Engineer: An arginine on a strand of the cell division protein SepF marks the site for this minibinder.

The target is: MFASQYSPLEIVLLKPERIEEMEQAVQWLQRHSTVVVDMALLDDSNAQRFIDFLSGAVWSLDGSIQRVSDEVIVAAPMAIRLTSGSEAETEI

The starting binder is: MEIIIKNVTQEAENVFRILMAPVTEKGTRYFNVILEDGKYRVKQSDDEEEVFKYDDEFEEVTQEEFNEMIEEVDQ

Here is the predicted structure of the unmutated complex.
Amino acid sequence: MFASQYSPLEIVLLKPERIEEMEQAVQWLQRHSTVVVDMALLDDSNAQRFIDFLSGAVWSLDGSIQRVSDEVIVAAPMAIRLTSGSEAETEI
Amino acid sequence: MEIIIKNVTQEAENVFRILMAPVTEKGTRYFNVILEDGKYRVKQSDDEEEVFKYDDEFEEVTQEEFNEMIEEVDQ
């Protein structure tokens, strides 16, 4: 039995092939993991749906989300602070 | 322990670099994490400038081993 003094930290890379995998991203966030999502395999419509869904979930979990590149985003739970983007300050 | 992700960059199509800093009562530890196809290559140091160097001190670790490295910071 592990006895972590802090919640396990995982940084999970997801490269979804289908829009349905957006639920997995939220599940990782609920487990206090940071997710990096590479949407290169999704078409533009589904990529936007993925972003919208994940953004809503992040907002609900009091986390943060920011874009890394054209097809890559990072989302973090409340316990992890993202400091490299101005979008983090819009969580009010 | 608070964890700050200071920077995330895409180094290549399937390669990401994450600079992160667990902050504890003992101080701040720095991790330079390279993610490539589910593999973690990790360098850590108490010195932020040292951790930025590309050298032979990166260790290939599993996700579970990475979690253990982070947990050890707060011990």
């Amino acid at each position: 039995m592990f006895a972590s003094q802090y919640s396990p930290l995982e940084i999970v890379l997801l490269k979804p092939e289908r829009i349905e995998e957006m639920e997995q991203a939220v599940q990782w966030l609920q487990r206090h993991s940071t997710v990096v999502v590479d949407m290169a395999l999704l078409d533009d419509s589904n990529a936007q749906r993925f972003i919208d869904f994940l953004s809503g979930a992040v907002w609900s979990l009091d986390g943060s989300i920011q874009r890394v590149s054209d097809e890559v985003i990072v989302a973090a739970p409340m316990a992890i602070r993202l400091t490299s983007g101005s979008e983090a300050e819009t969580e009010i | 322990m608070e964890i700050i992700i200071k920077n995330v960059t895409q180094e290549a199509e399937n390669v990401f670099r994450i600079l992160m800093a667990p902050v504890t009562e003992k101080g701040t530890r720095y991790f330079n994490v390279i993610l490539e196809d589910g593999k973690y290559r990790v360098k850590q140091s108490d010195d932020e400038e040292e951790v930025f160097k590309y050298d032979d001190e990166f260790e290939e670790v599993t996700q579970e081993e990475f979690n253990e490295m982070i947990e050890e910071v707060d011990q």

Analyst: Every structure and outcome here is a computed prediction, unconfirmed by experiment.

Engineer: The first step makes Q to W at position 10, N to D at 14, F to Y at 16 and E to K at 71. On the target, the old residues respectively hydrogen-bond to S69, hydrogen-bond to K15, cover L13, V36, D38 and V72, and graze F2 and S4. What happens to binding?

Analyst: It is predicted to deteriorate. No reliable complex emerges, and no single replacement can be blamed.

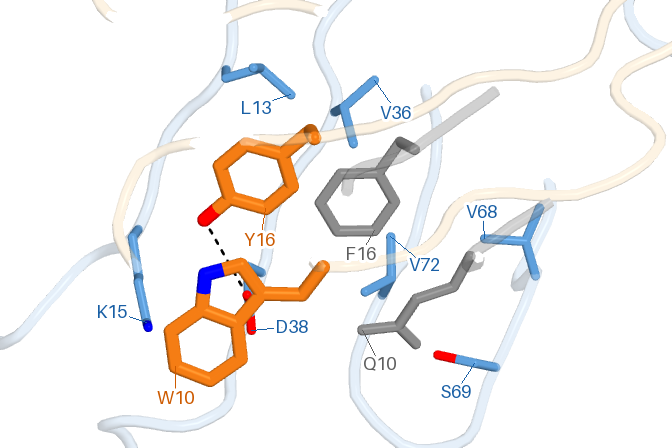
F to Y at position 16 and Q to W at 10 near target L13, V36 and S69, with old side chains gray, new ones orange and target residues blue. The close-ups each come from a single predicted structure, whose polar contacts are dashed; the text follows the consensus of the predictions, so the two can differ.

Engineer: Binder Q63 rests against target E10. Is binding enhanced by Q to G at position 63?

Analyst: No, predicted binding is essentially unaltered. Glycine gives up the contact, which suggests it contributes little.

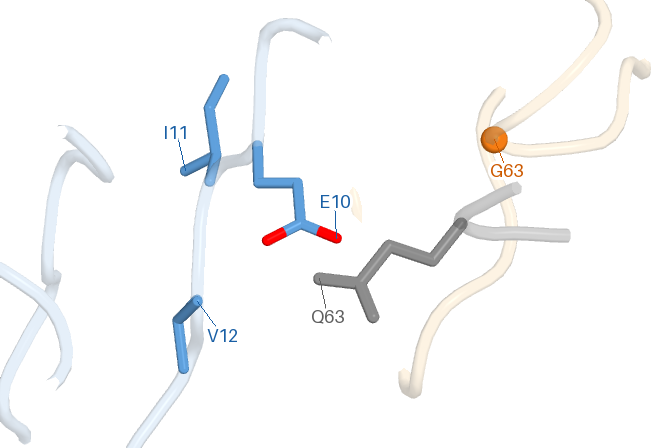
Q to G at position 63, beside target E10, I11 and V12.

Engineer: Binder E71 grazes target F2 and S4. Does E to V at position 71 make the binder less effective?

Analyst: No, it is modelled as equally effective. Valine only brushes target L9, apparently trading one marginal contact for another.

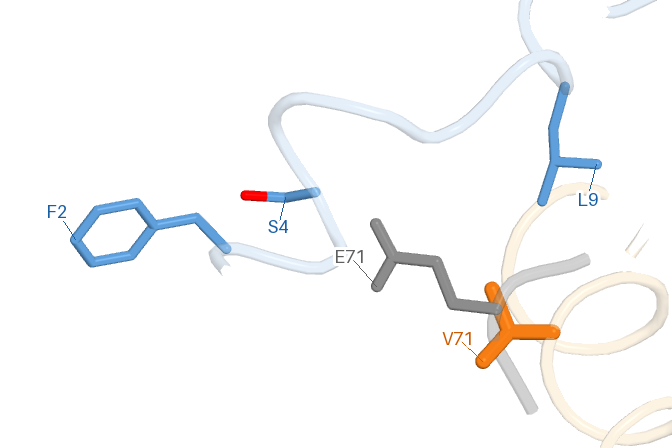
E to V at position 71, with target F2, S4 and L9.

Engineer: Next come E to D at position 2, V to I at 8, Q to N at 10 and L to Y at 35. The originals meet target R81, V68, S69 and I11, respectively. How does binding respond?

Analyst: It is expected to deteriorate. The binder cannot be placed with confidence, so the cause stays open.

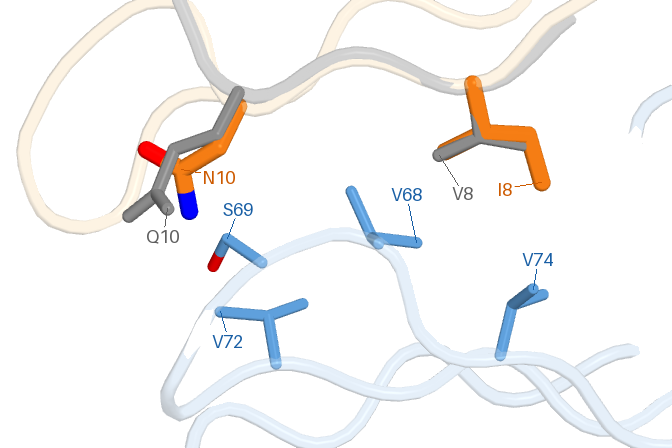
V to I at position 8 and Q to N at 10, overlaid on the earlier pose near target V68 and S69.

Engineer: Binder E2 forms a salt bridge with target R81. Does E to K at position 2 enhance binding?

Analyst: No, predicted binding is diminished, with no dependable pose. Lysine probably turns attraction to the arginine into repulsion.

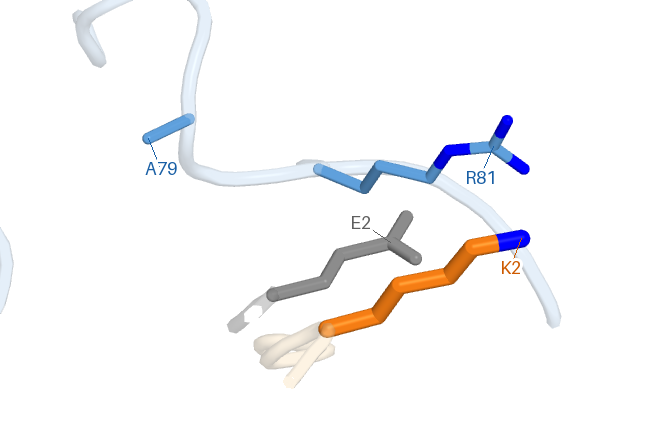
E to K at position 2, near target A79 and R81.

Engineer: Binder Q10 hydrogen-bonds to target S69. Does Q to K at position 10 render the binder less effective?

Analyst: No, it is predicted to be more effective, and becomes the baseline. Lysine forms salt bridges with target D38 and E71 and lies against V72. Its positive tip and long hydrocarbon stem likely suit this acidic patch with a nonpolar neighbour.

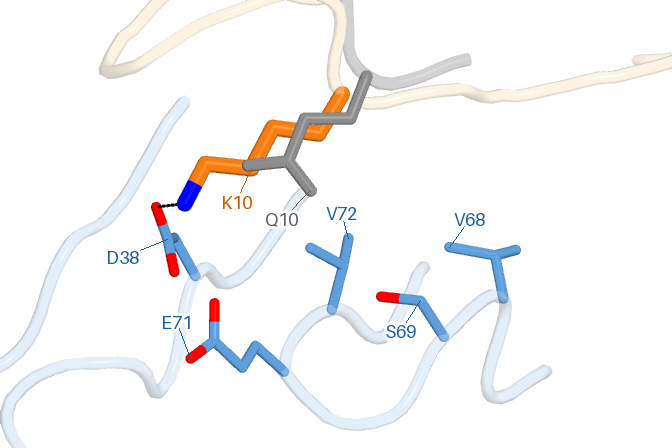
Q to K at position 10, among target D38, S69, E71 and V72.

Engineer: Binder F16 covers target L13, V36, D38 and V72. What happens with F to W at position 16?

Analyst: Computed binding deteriorates. Tryptophan keeps those partners, but binder K10 loses target E71 and V72, so the larger ring may crowd the lysine.

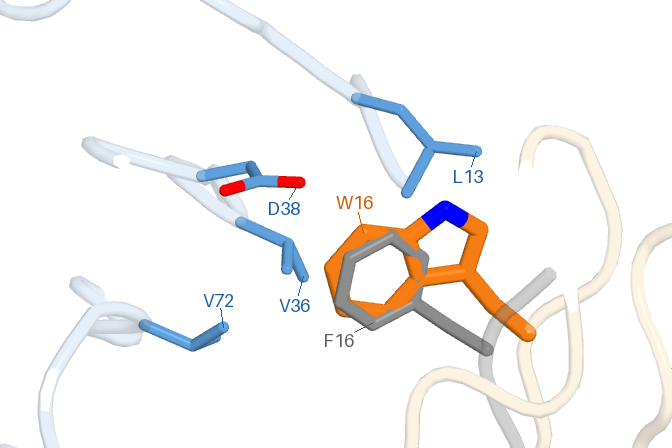
F to W at position 16, against target L13, V36, D38 and V72.

Engineer: Take N to G at position 14, M to Q at 20, D to S at 47 and F to L at 52. Binder N14 grazes target K15, M20 lies on target L9 and I11, and the others lack steady contacts. Is binding enhanced?

Analyst: No, it is essentially unaltered in the prediction, so the baseline stays. Glutamine only skims target I11, and the binder's helix loses contacts with target P8 and L9, at no evident net cost.

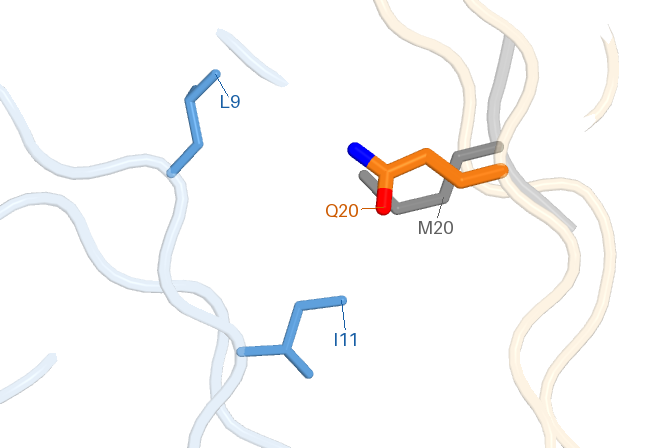
M to Q at position 20, near target L9 and I11.

Engineer: Now I to L at position 5, E to D at 13, N to G at 14 and P to V at 22. Binder I5 sits against target I80 and L82, E13 pairs with target K15, N14 grazes that lysine, and P22 has no steady partner. Is the binder less effective?

Analyst: No, it is predicted to be far more effective, and all four replacements enter the baseline. L5 and D13 keep their predecessors' contacts, while G14 and V22 make no lasting ones. Binder I3, I4 and K10 gain packing on target P8, R81 and D38, respectively, but other contacts vanish, leaving the large gain without a clear explanation.

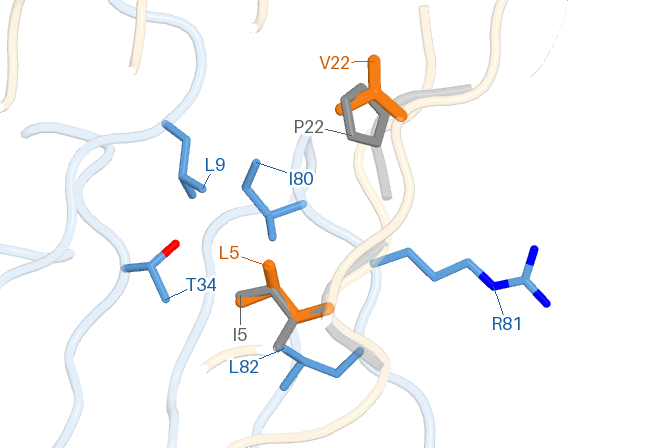
I to L at position 5 and P to V at 22, with target L9, I80 and L82.

Engineer: Consider I to M at position 3, I to D at 4, L to F at 35 and Q to N at 63. Binder I3 touches target P8, L9 and I80; I4, target R81 and T83; L35, target I11 and L13; and Q63 skims target E10. What happens to binding?

Analyst: It is predicted to deteriorate sharply. M3 loses target P8 and L9, and D4 hydrogen-bonds to target T83 but leaves R81. F35 keeps the same partners. Poorer nonpolar packing along the strand is a plausible cause.

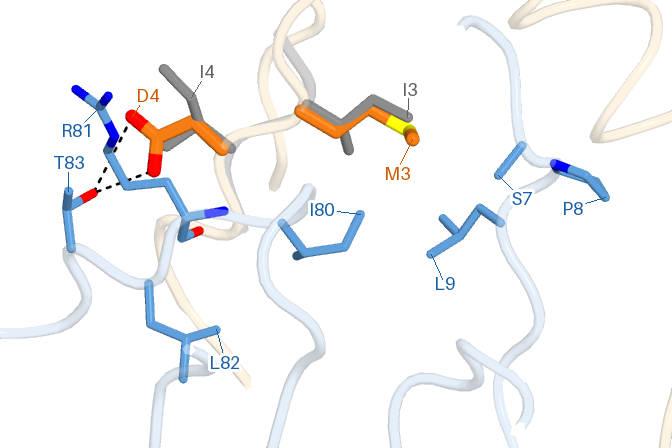
I to M at position 3 and I to D at 4, near target L9, I80, R81 and T83.

Engineer: What about L to I at position 5, A to G at 12, D to E at 13 and L to I at 35? Binder L5 meets target I80 and L82, D13 target K15, and L35 target I11 and L13, while A12 lacks a steady contact. Is binding enhanced?

Analyst: No, modelled binding is essentially unaltered, and the baseline holds. Those contacts all persist. Positions 5 and 13 revert here, hinting that the previous gain owes more to position 22 or 14, though neither is isolated.

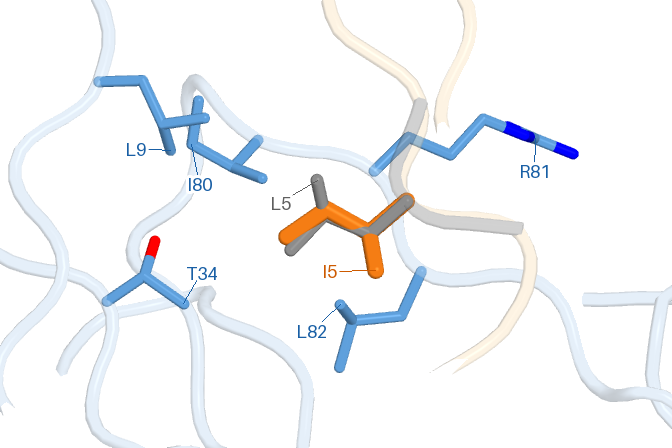
L to I at position 5, beside target I80 and L82.

Engineer: This step makes E to Q at position 2, K to L at 6, D to E at 13 and Q to M at 63. The old acids pair with target R81 and K15, while the other two brush target T83 and E10. Is the binder less effective?

Analyst: Yes, less effective by prediction. Q2 touches target R81 and hydrogen-bonds to the A79 backbone, E13 keeps its pairing, and M63 rests on target E10. Losing the salt bridge to R81 may be the cost.

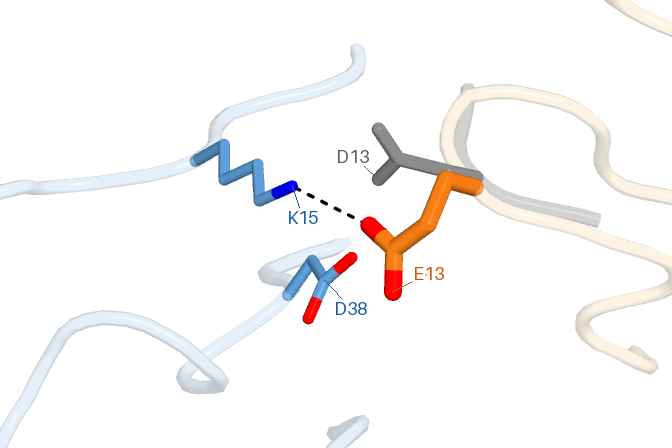
D to E at position 13, near target K15 and D38.

Engineer: Suppose E to L at position 2, I to L at 4, F to Y at 66 and E to V at 68. Binder E2 pairs with target R81, I4 lies on target R81 and T83, F66 meets target L9, and E68 has no steady partner. How does binding fare?

Analyst: It is expected to deteriorate greatly. L4 and Y66 retain the packing, but L2 hardly reaches target R81, again suggesting that the charge pair matters.

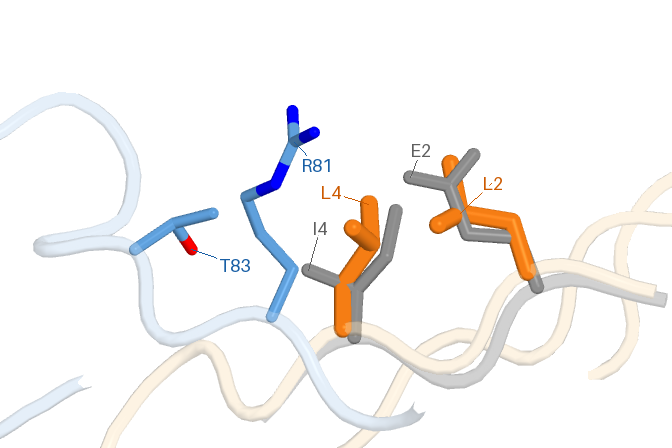
I to L at position 4 and E to L at 2, with target R81 and T83.

Engineer: Next are L to F at position 5, K to T at 6, K to H at 10 and E to L at 71. Binder L5 meets target I80 and L82, K6 grazes target T83, K10 bridges target D38 and E71, and the binder's own E71 contacts target S4 and P8. Is binding enhanced?

Analyst: No, predicted binding is greatly diminished. F5 adds target L9 and L71 shifts to target Y6, while H10 keeps only target V72. Histidine is mostly uncharged, and the missing salt bridges probably contribute.

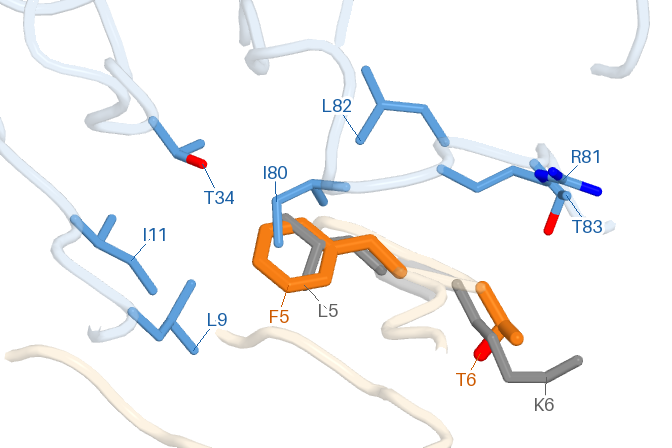
L to F at position 5 and K to T at 6, near target L9, I80, L82 and T83.

Engineer: Then L to Y at position 5, F to V at 16, F to R at 66 and E to H at 71. On the target, the originals respectively touch I80 and L82; L13, V36 and V72; L9; and S4 and P8. Is the binder less effective?

Analyst: Yes, it is modelled as far less effective, without a trustworthy pose. Disturbing three hydrophobic contacts at once may be responsible.

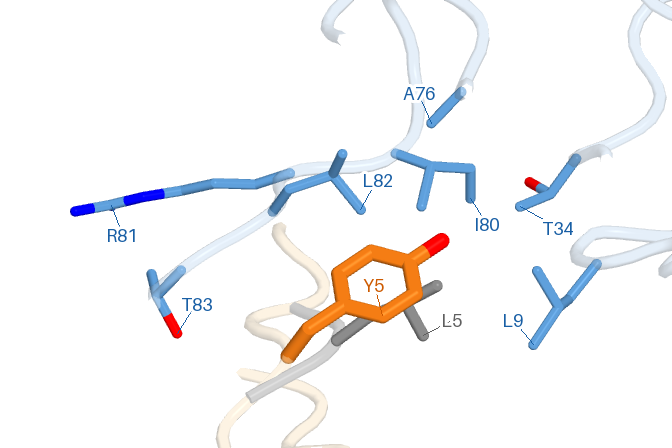
L to Y at position 5, overlaid on the earlier pose near target T34, I80 and L82.

Engineer: What happens with L to I at position 5, K to Q at 10, and D to E at both 55 and 74? Binder L5 touches target I80 and L82, K10 holds target D38, E71 and V72, and neither aspartate has a steady contact.

Analyst: Computed binding deteriorates. I5 preserves the packing, but Q10 offers just a hydrogen bond to target D38, making the lost charge the likeliest reason.

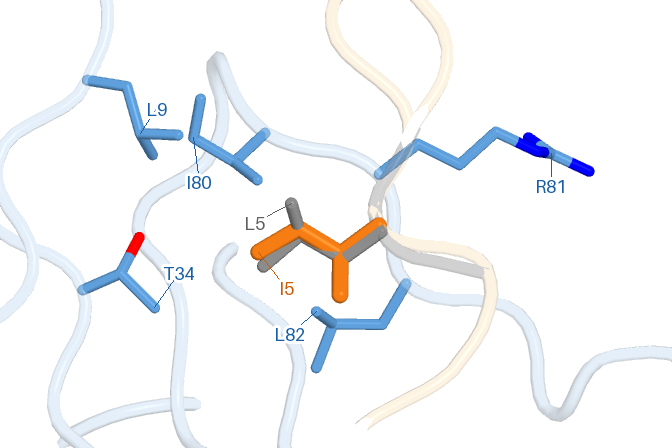
L to I at position 5, with target I80, R81 and L82.

Engineer: Take E to D at position 2, I to M at 4, K to Y at 10 and E to F at 71. On the target, the originals respectively engage R81; R81 and T83; D38, E71 and V72; and S4 and P8. Is binding enhanced?

Analyst: No, it is predicted to fall steeply. M4 keeps target T83 and F71 meets target Y6 and P8, but positions 2 and 10 lose their salt bridges. Aspartate may be too short, and tyrosine lacks the charge.

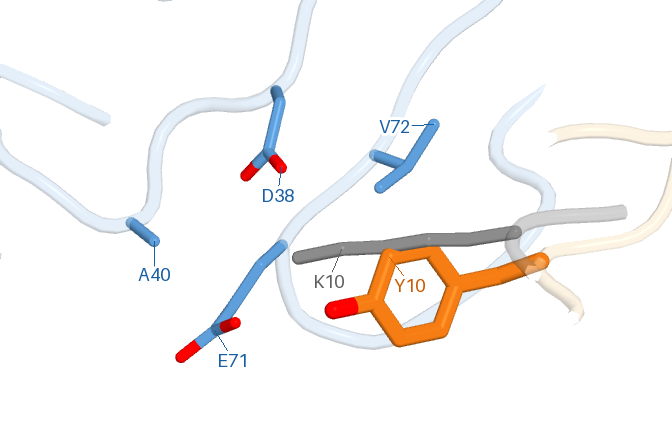
K to Y at position 10, among target D38, A40, E71 and V72.

Engineer: Binder M20 lies against target L9. Does M to Y at position 20 make the binder less effective?

Analyst: Yes, less effective in the prediction. Tyrosine moves to target I11, and binder I3 and I70 lose target P8. The rigid ring may disturb the surrounding fit.

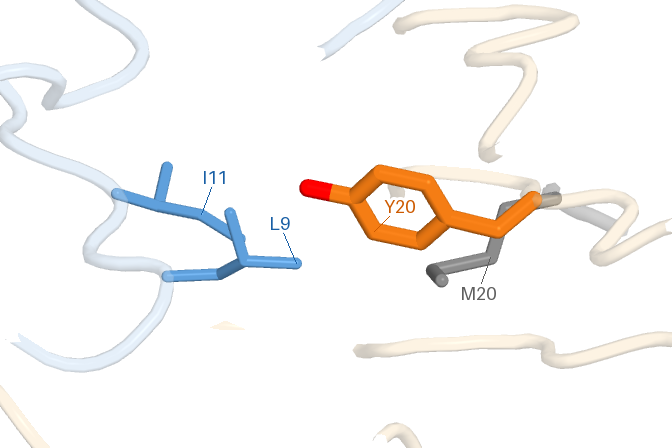
M to Y at position 20, beside target L9 and I11.

Engineer: Which design ranks highest overall?

Analyst: The one carrying L5, K10, D13, G14 and V22, with a confidently modelled interface and far better predicted binding than the start: MEIILKNVTKEADGVFRILMAVVTEKGTRYFNVILEDGKYRVKQSDDEEEVFKYDDEFEEVTQEEFNEMIEEVDQ

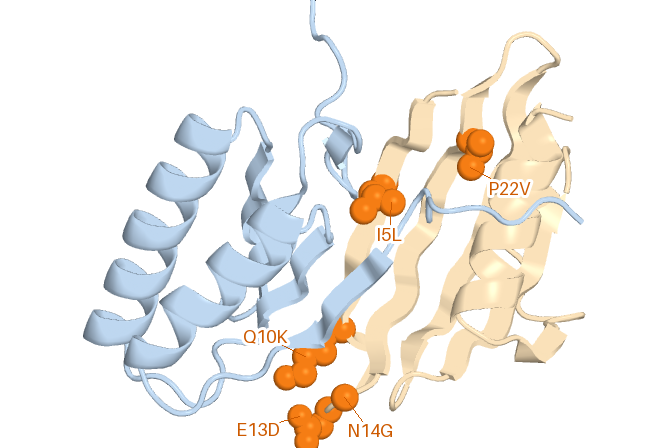
The final complex, with target pale blue, binder pale orange and side chains that differ from the start as orange spheres.

Engineer: What does SepF want from a binder?

Analyst: The predictions favor a strand whose backbone pairs with target R81 and T83, with aliphatic side chains at positions 3 to 5 covering that stretch. They favor complementary charges on either side: glutamate at 2 for target R81, and lysine at 10 for target D38 and E71. Either acid at 13 pairs with target K15. Phenylalanine at 16 and aliphatic residues at 18 and 35 cover the target's nonpolar face around I11, L13 and V36, while the helix rests on target P8 and L9.

They disfavor neutralizing, reversing or shortening the acid at 2, removing the charge at 10, and adding bulk at 16 or 20, though some of that evidence comes from combined replacements.